Engineer: The target is an E3 ubiquitin-protein ligase RING1-like protein from Cinnamomum micranthum f. kanehirae: MAATTSPESYAPSTCPVDLFFDLDLALTTEEKPASGNPSPDSYVSGMPWDLSAAGICTVCMEEFGAGRGAKRMPCCHVYHDTCISTWLVIDRSCPLCRLPITF

The starting binder is an antibody Fv: VH: EVQLVQSGAEVKKPGSSVKVSCKASGGNFSDSIGSWVRQAPGQGLEWMGGIILIFDTTNYAQKFQGRVTITADESTSTAYMELSSLRSEDTAVYYCAREPLGEEGEISWGQGTLVTVSS VL: NFMLTQPHSVSESPGKTVTISCTRSSGSIGSQVVYWYQQRPGSAPTTVIYRNDQRPSGVPDRFSGSIDSSSNSASLTISGLKTEDEADYYCQSIGGTTISEVFGGGTKLTVL

Computed backbone of the complex, before any changes:
Amino acid sequence: MAATTSPESYAPSTCPVDLFFDLDLALTTEEKPASGNPSPDSYVSGMPWDLSAAGICTVCMEEFGAGRGAKRMPCCHVYHDTCISTWLVIDRSCPLCRLPITF
Amino acid sequence: EVQLVQSGAEVKKPGSSVKVSCKASGGNFSDSIGSWVRQAPGQGLEWMGGIILIFDTTNYAQKFQGRVTITADESTSTAYMELSSLRSEDTAVYYCAREPLGEEGEISWGQGTLVTVSS
Amino acid sequence: NFMLTQPHSVSESPGKTVTISCTRSSGSIGSQVVYWYQQRPGSAPTTVIYRNDQRPSGVPDRFSGSIDSSSNSASLTISGLKTEDEADYYCQSIGGTTISEVFGGGTKLTVL
Repeated sequence: MAATTSPESYAPSTCPVDLFFDLDLALTTEEKPASGNPSPDSYVSGMPWDLSAAGICTVCMEEFGAGRGAKRMPCCHVYHDTCISTWLVIDRSCPLCRLPITF
Repeated sequence: EVQLVQSGAEVKKPGSSVKVSCKASGGNFSDSIGSWVRQAPGQGLEWMGGIILIFDTTNYAQKFQGRVTITADESTSTAYMELSSLRSEDTAVYYCAREPLGEEGEISWGQGTLVTVSS
Repeated sequence: NFMLTQPHSVSESPGKTVTISCTRSSGSIGSQVVYWYQQRPGSAPTTVIYRNDQRPSGVPDRFSGSIDSSSNSASLTISGLKTEDEADYYCQSIGGTTISEVFGGGTKLTVL
């Protein structure tokens, strides 16, 4: 019997990344998407930055790094802010999950 | 409805290359993900690689890395798959598939292109 | 880096219901959407379920898809079986460009 190994696969409303926040950083930022998001750019503006993102953005296949920040989806997958903005104009979903995102 | 029409069957010698085309009609060409899948005689479907058309971003199955190249020409609404250094075990039907983004939802398949590699 | 396992074959009588499973070996089945394809002999595949549980236009409502997180699997269910349903069925886990898109091994459905 195959076993499930990742909690984020079953509960996209919270992310393990939130559990490692610096207290000072947590006091200064709102990490949830902004309410009232009529457009993709507005929605992405309200998404929390993932300041510790490592690896590559699956939309463009390029690394996260200085000058190209990462935005965290409610499902906890991360993408460059410009990449996810462009994607959401075309399809209102997470590129990896392909599950719909309402905004 | 999107239709995908592929180039015709090919017979190739070992060591050569083949380039299969896939022309899309209908829908927005760039608002999709293109995939190439092959099926050897009597076997299942095997993913070879794909392209996110709006970003021109390609990814290939490890098995084909270095031998496969996927490209697209927006002006003709045509995607291409080129497989080099052909071997007899590359004999298969090669399919293109298109996953639309946005409201359309379903994956369309081309009719398939038989590539036979023999000496 | 995961596999999708389907039964090699299933059979059932006309008018009955069959369920074809698609079990993911590692990572959650829910981390990527699942598509189902029907392939009749000598023909290209056609989509019968997209994005886990949606039916394309023209696919009868007796075809349905589901996800079961407890068994880490997707399922295709065909009710009211007809002889025309006899085909090979493949599941596929679909994502962006960095996760290899994985096909299940295929299931031959025989309608007796």

Where is the site?

Analyst: It spans helical T86, W87 and I90, and loops including T58 to M61, D91 and P95 to L99. Binder residues carry HC or LC, for heavy or light chain; unprefixed ones are the target's. Numbering is sequential along each chain. Structures and binding outcomes alike are computed, with no experiments behind them.

Engineer: The starting design is our first reference. What about LC G95S, LC I99L and LC E101W?

Analyst: The glycine and isoleucine graze L96; the glutamate has no steady partner. Predicted binding is about unchanged, so the reference stays. In a shifted pose, LC L99 meets L96 and LC Q32 hydrogen-bonds to H77, perhaps offsetting lost bonds to T58 and D91.

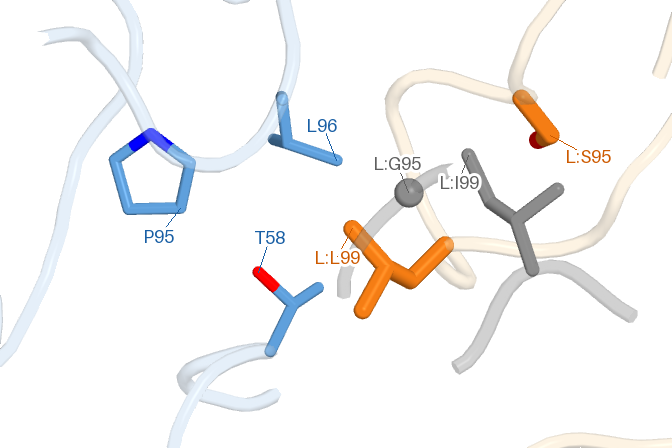
LC I99L and LC G95S near P95 and L96, with old side chains gray, new ones orange and target residues blue. Each close-up shows one of several predicted models, with close polar atoms joined by dashes; the discussion ignores those that don't recur across predictions.

Engineer: And HC T57L, LC R51P and LC G95S?

Analyst: HC T57 hydrogen-bonds to V59's backbone, LC R51 salt-bridges D91, and LC G95 skims L96. This step is predicted to weaken binding. No reliable pose emerges; losing polar side chains may contribute.

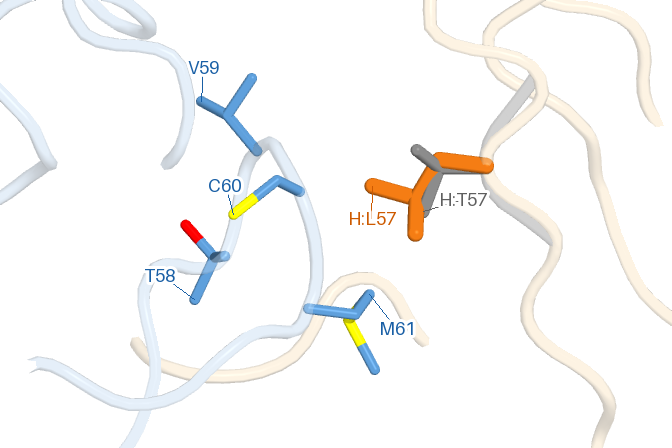
HC T57L overlaid on the reference pose, near V59 and M61.

Engineer: HC F55M, LC G27S and LC R51H?

Analyst: The phenylalanine lies against V59 and T86, the glycine lacks steady contact, and the arginine pairs with D91. Binding is predicted to diminish. The placement is uncertain, leaving the cause open.

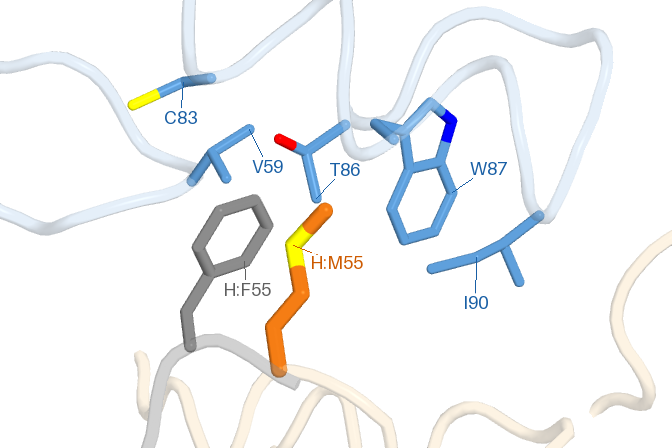
HC F55M near V59, T86 and W87.

Engineer: What of HC G102Y, LC S28H and LC N52Y?

Analyst: HC G102's backbone bonds to I90 and D91, LC S28 touches Y10, and LC N52 grazes L99. The substitutions are predicted to weaken binding. Without a dependable pose, crowding where glycine sat is only a guess.

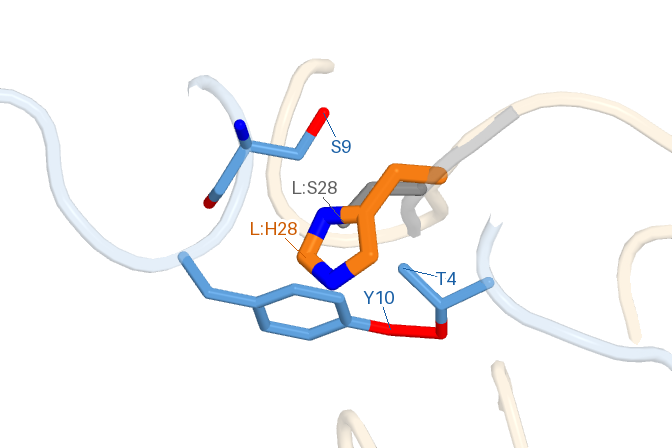
LC S28H overlaid on the reference pose, near S9 and Y10.

Engineer: LC G30N, LC V33A and LC I99A?

Analyst: LC V33 bonds to C97's backbone and rests on R98 and L99; the glycine brushes L99, the isoleucine L96. This step is predicted to strengthen binding and becomes the reference. The pose shifts: LC A33 bonds to L96's backbone, HC I33 reaches W87, and LC R51 settles against R98. The smaller alanines may permit this reseating.

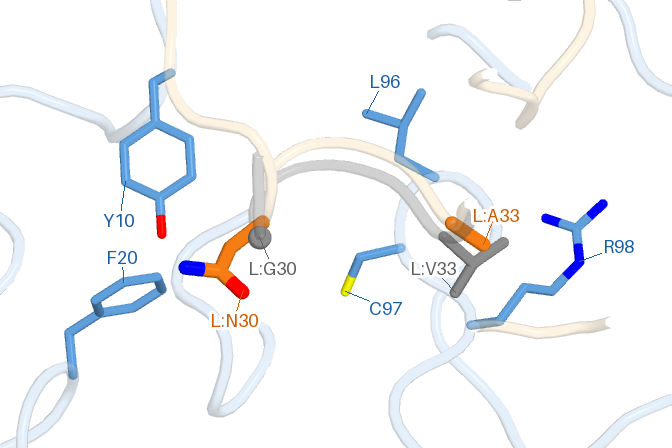
LC V33A and LC G30N near L96, C97 and R98, with the old binder overlaid on the new pose.

Engineer: How about LC Q32A, LC I94L and LC E101W?

Analyst: The first two lightly touch L96; the glutamate has no regular partner. Together they are predicted to boost binding, and are carried forward. After another shift, LC L94 meets L96, HC I52 meets V59, and LC T98 bonds to T58's backbone. Better hydrophobic fit may help, though LC W101 makes no steady contact.

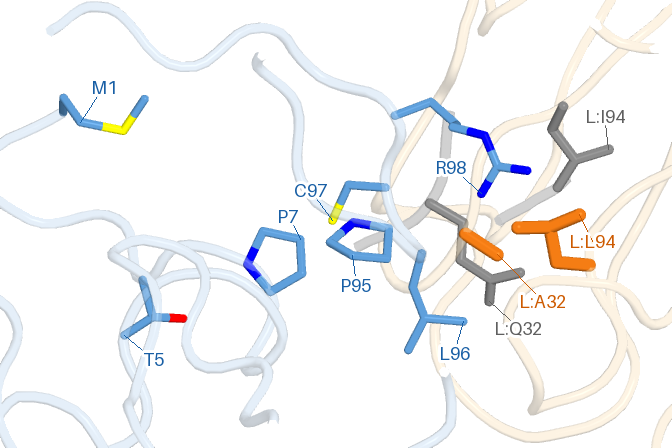
LC I94L and LC Q32A near L96, C97 and R98.

Engineer: HC I52V, HC F55P and HC G102K?

Analyst: The isoleucine touches V59, the phenylalanine covers V59, C83 and T86, and the glycine bonds to I90 and D91. Binding is predicted to weaken sharply. No trustworthy pose results; proline may distort the loop while removing aromatic packing.

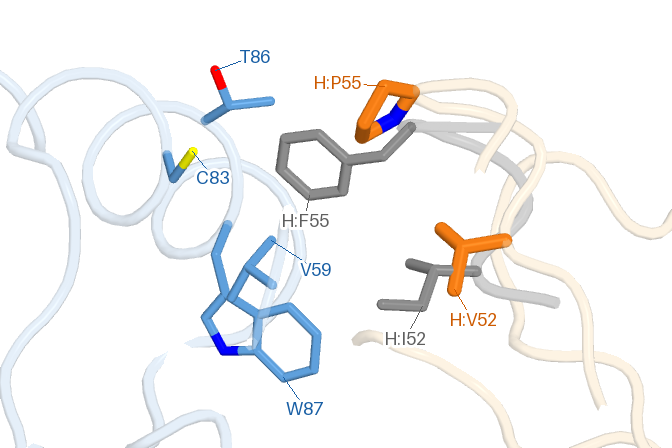
HC F55P and HC I52V overlaid on the reference pose, near V59, C83 and T86.

Engineer: And HC T57E, LC S28R and LC Y35P?

Analyst: HC T57 rests on C60, LC S28 has no stable contact, and LC Y35 grazes R98. The trio is predicted to diminish binding greatly. The pose is unresolved, but proline might disrupt the binder's own backbone.

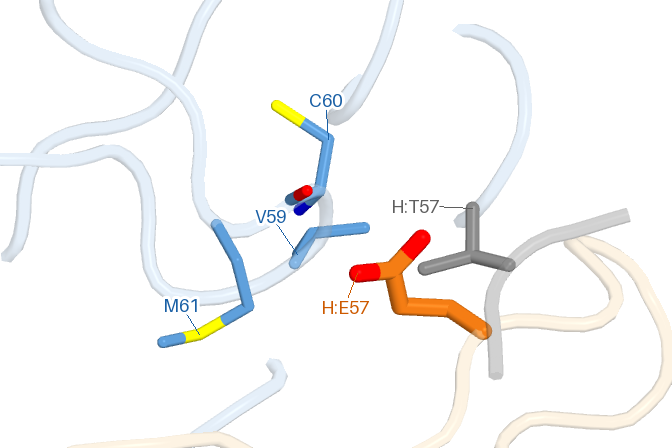
HC T57E near V59, C60 and M61.

Engineer: HC I54L, LC N30G and LC G96S?

Analyst: HC I54 sits against I90, the asparagine skims C97, and the glycine skims T58 and L96. This set is predicted to strengthen binding and becomes the reference, restoring LC G30. HC L54 spans T86 and I90, HC T57 regains M61, and LC A33 reaches L99. Broader nonpolar contact plausibly helps, though no substitution is isolated.

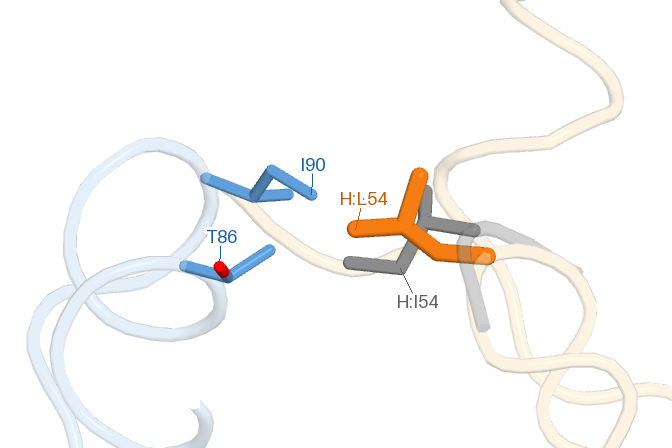
HC I54L near T86 and I90.

Engineer: What about HC I52Q, HC F55T and HC L101V?

Analyst: The first two share V59, while the leucine lies across W87, I90 and D91. Predicted binding weakens greatly. There is no reliable pose, but more polar or shorter side chains probably cover this hydrophobic patch poorly.

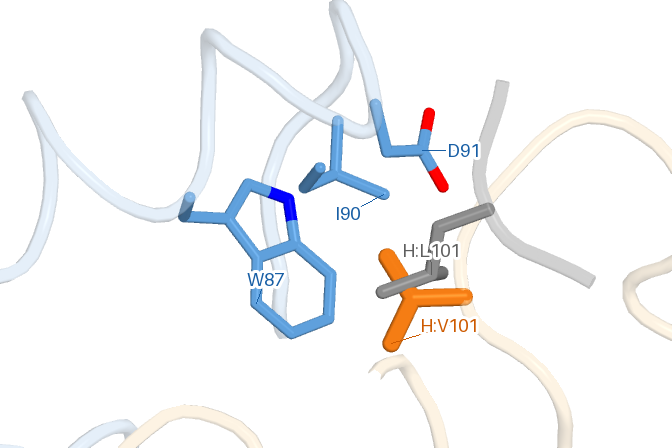
HC L101V near W87, I90 and D91.

Engineer: HC F55I, LC S31L and LC W101E?

Analyst: HC F55 covers V59, C83 and T86; the serine brushes H77 and C97, the tryptophan R98. These are predicted to diminish binding sharply. LC E101 gains a salt bridge to R98, but the pose shifts and HC I55 touches V59 and W87 instead. Lost packing around T86 may outweigh the charge pair.

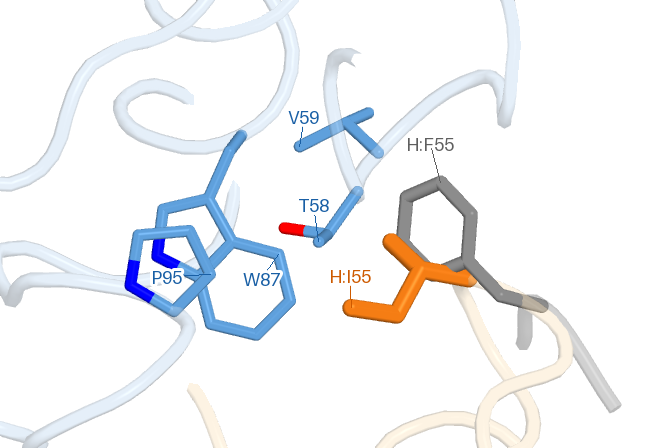
HC F55I near V59 and W87, with the old binder overlaid on the new pose.

Engineer: Then HC N59E, HC L101W and LC T98M?

Analyst: The asparagine touches M61, the leucine spans W87, I90 and D91, and the threonine hydrogen-bonds to T58. The step is predicted to weaken binding greatly. HC E59 loses M61, HC W101 loses D91, and LC M98 touches T58 without bonding. Added bulk may unseat neighbors, since HC I52 and HC L54 also lose contacts.

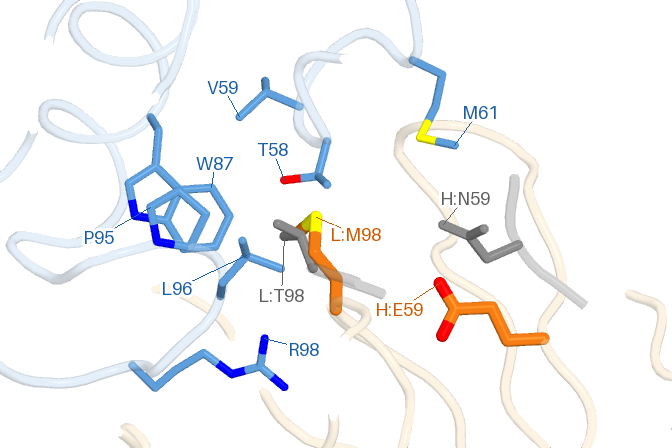
LC T98M and HC N59E near T58, M61 and W87.

Engineer: HC D31N, HC G34I and LC S96D?

Analyst: The aspartate leans on I90, the glycine lacks a steady partner, and the serine grazes T58 and L96. Predicted binding stays about level, and the reference stands. The replacements keep similar contacts. Elsewhere, some I90 and M61 packing goes, perhaps balanced by LC L94 meeting C97.

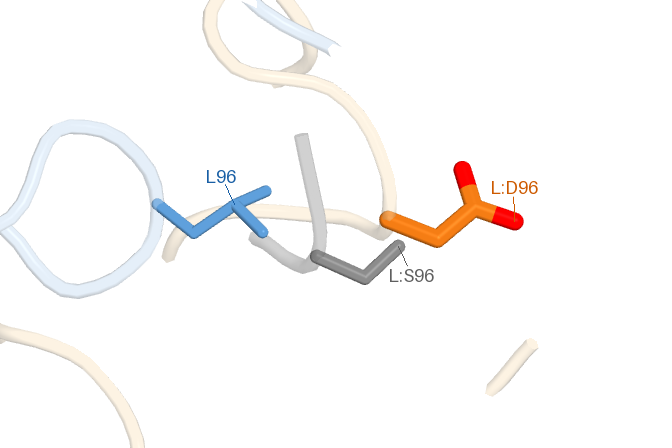
LC S96D near L96.

Engineer: How do HC D31L, LC R51Y and LC T97M fare?

Analyst: HC D31 touches I90, LC R51 pairs with D91 and bonds to R98's backbone, and LC T97 touches M61. Binding is predicted to diminish greatly. The leucine keeps I90 and the methionine adds I56 and T58, but the tyrosine contacts only P100. Its ring may fit poorly, and heavy-chain contacts with V59, C60 and T86 also drop away.

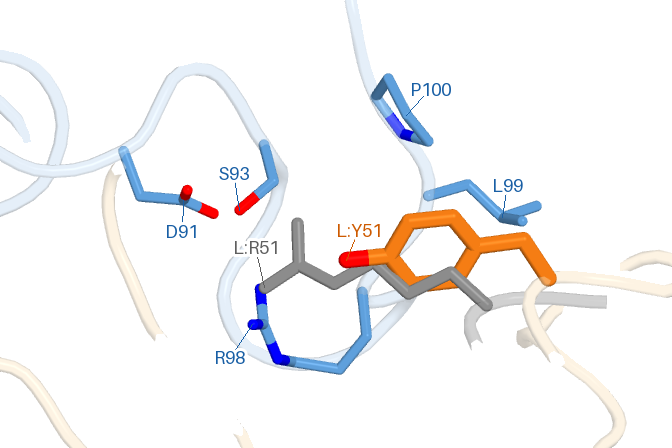
LC R51Y near D91, R98 and P100.

Engineer: HC L54F, HC L101I and LC L94H?

Analyst: The first leucine covers T86 and I90, the second W87, I90 and D91, and the third R98. The combination is predicted to weaken binding. HC F54 keeps its partners and LC H94 hydrogen-bonds to R98, but HC I101 and HC G102 lose their hold on D91. Branching near the backbone may displace that loop.

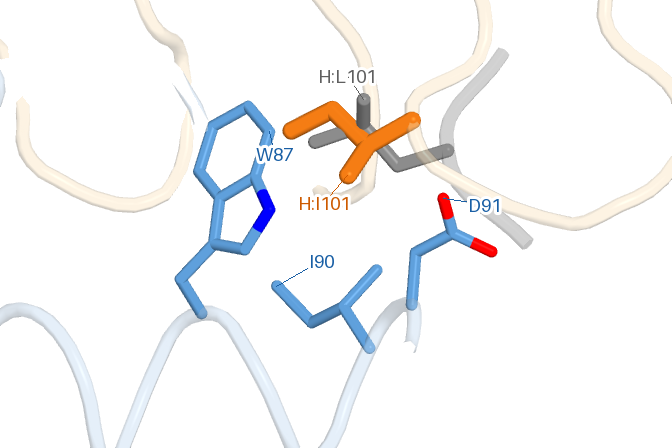
HC L101I near W87, I90 and D91.

Engineer: And HC D31E, HC I52T and LC T98A?

Analyst: The aspartate touches I90 and the isoleucine V59; the threonine bonds to T58 and nestles against W87 and P95. This step is predicted to diminish binding. HC E31 keeps I90, HC T52 loses V59, and LC A98 makes only backbone bonds, suggesting that lost packing is the cost.

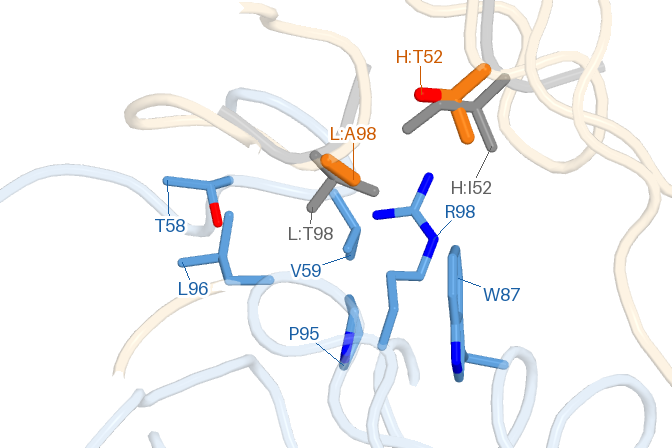
LC T98A and HC I52T near T58, V59, W87 and P95.

Engineer: HC E99D, LC R51K and LC T98P?

Analyst: The glutamate salt-bridges R98, the arginine salt-bridges D91, and the threonine bonds to T58. Predicted binding is about the same, so the reference stays. HC D99 keeps its bridge, LC K51 loses D91, and LC P98 lies against T58, P95 and L96. That packing and a new backbone bond from HC P100 to R98 may compensate.

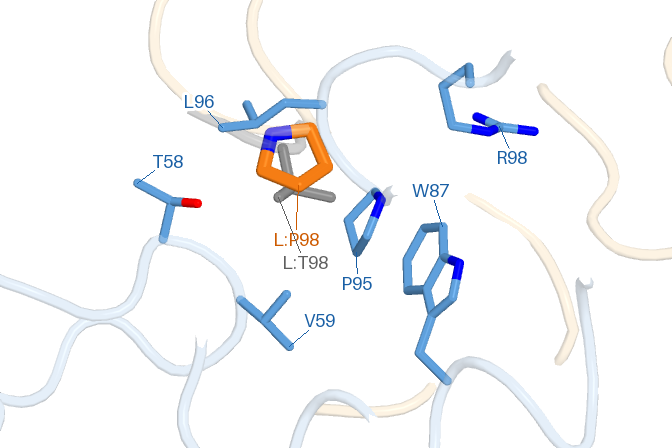
LC T98P near T58, P95 and L96.

Engineer: Which design is best overall?

Analyst: The one carrying HC I54L, LC Q32A, LC V33A, LC I94L, LC G96S, LC I99A and LC E101W: VH: EVQLVQSGAEVKKPGSSVKVSCKASGGNFSDSIGSWVRQAPGQGLEWMGGIILLFDTTNYAQKFQGRVTITADESTSTAYMELSSLRSEDTAVYYCAREPLGEEGEISWGQGTLVTVSS VL: NFMLTQPHSVSESPGKTVTISCTRSSGSIGSAAVYWYQQRPGSAPTTVIYRNDQRPSGVPDRFSGSIDSSSNSASLTISGLKTEDEADYYCQSLGSTTASWVFGGGTKLTVL

Together these are predicted to strengthen binding greatly over the start, with moderate confidence in the modelled interface.

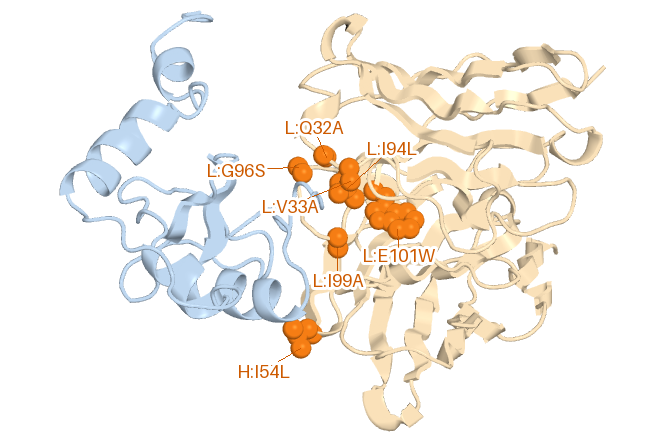
The final complex, target pale blue and binder pale orange, with side chains that differ from the start as orange spheres.

Engineer: What does this target want from a binder?

Analyst: The predictions favor fitted hydrophobic cover from V59 to the helix at T86, W87 and I90, supplied by HC I52, HC L54, aromatic HC F55 and HC L101. They favor an acid at HC 99 facing R98, the HC G102 backbone beside D91, and a small LC A33 beside C97. LC R51 engages D91 and LC T98 engages T58 and P95, although lysine and proline, respectively, are tolerated in one combination.

Sets that replace HC I52, HC F55 or HC L101, or put a ring at LC 51, are consistently predicted to weaken binding and are best avoided. Because substitutions come in groups, each preference remains an inference.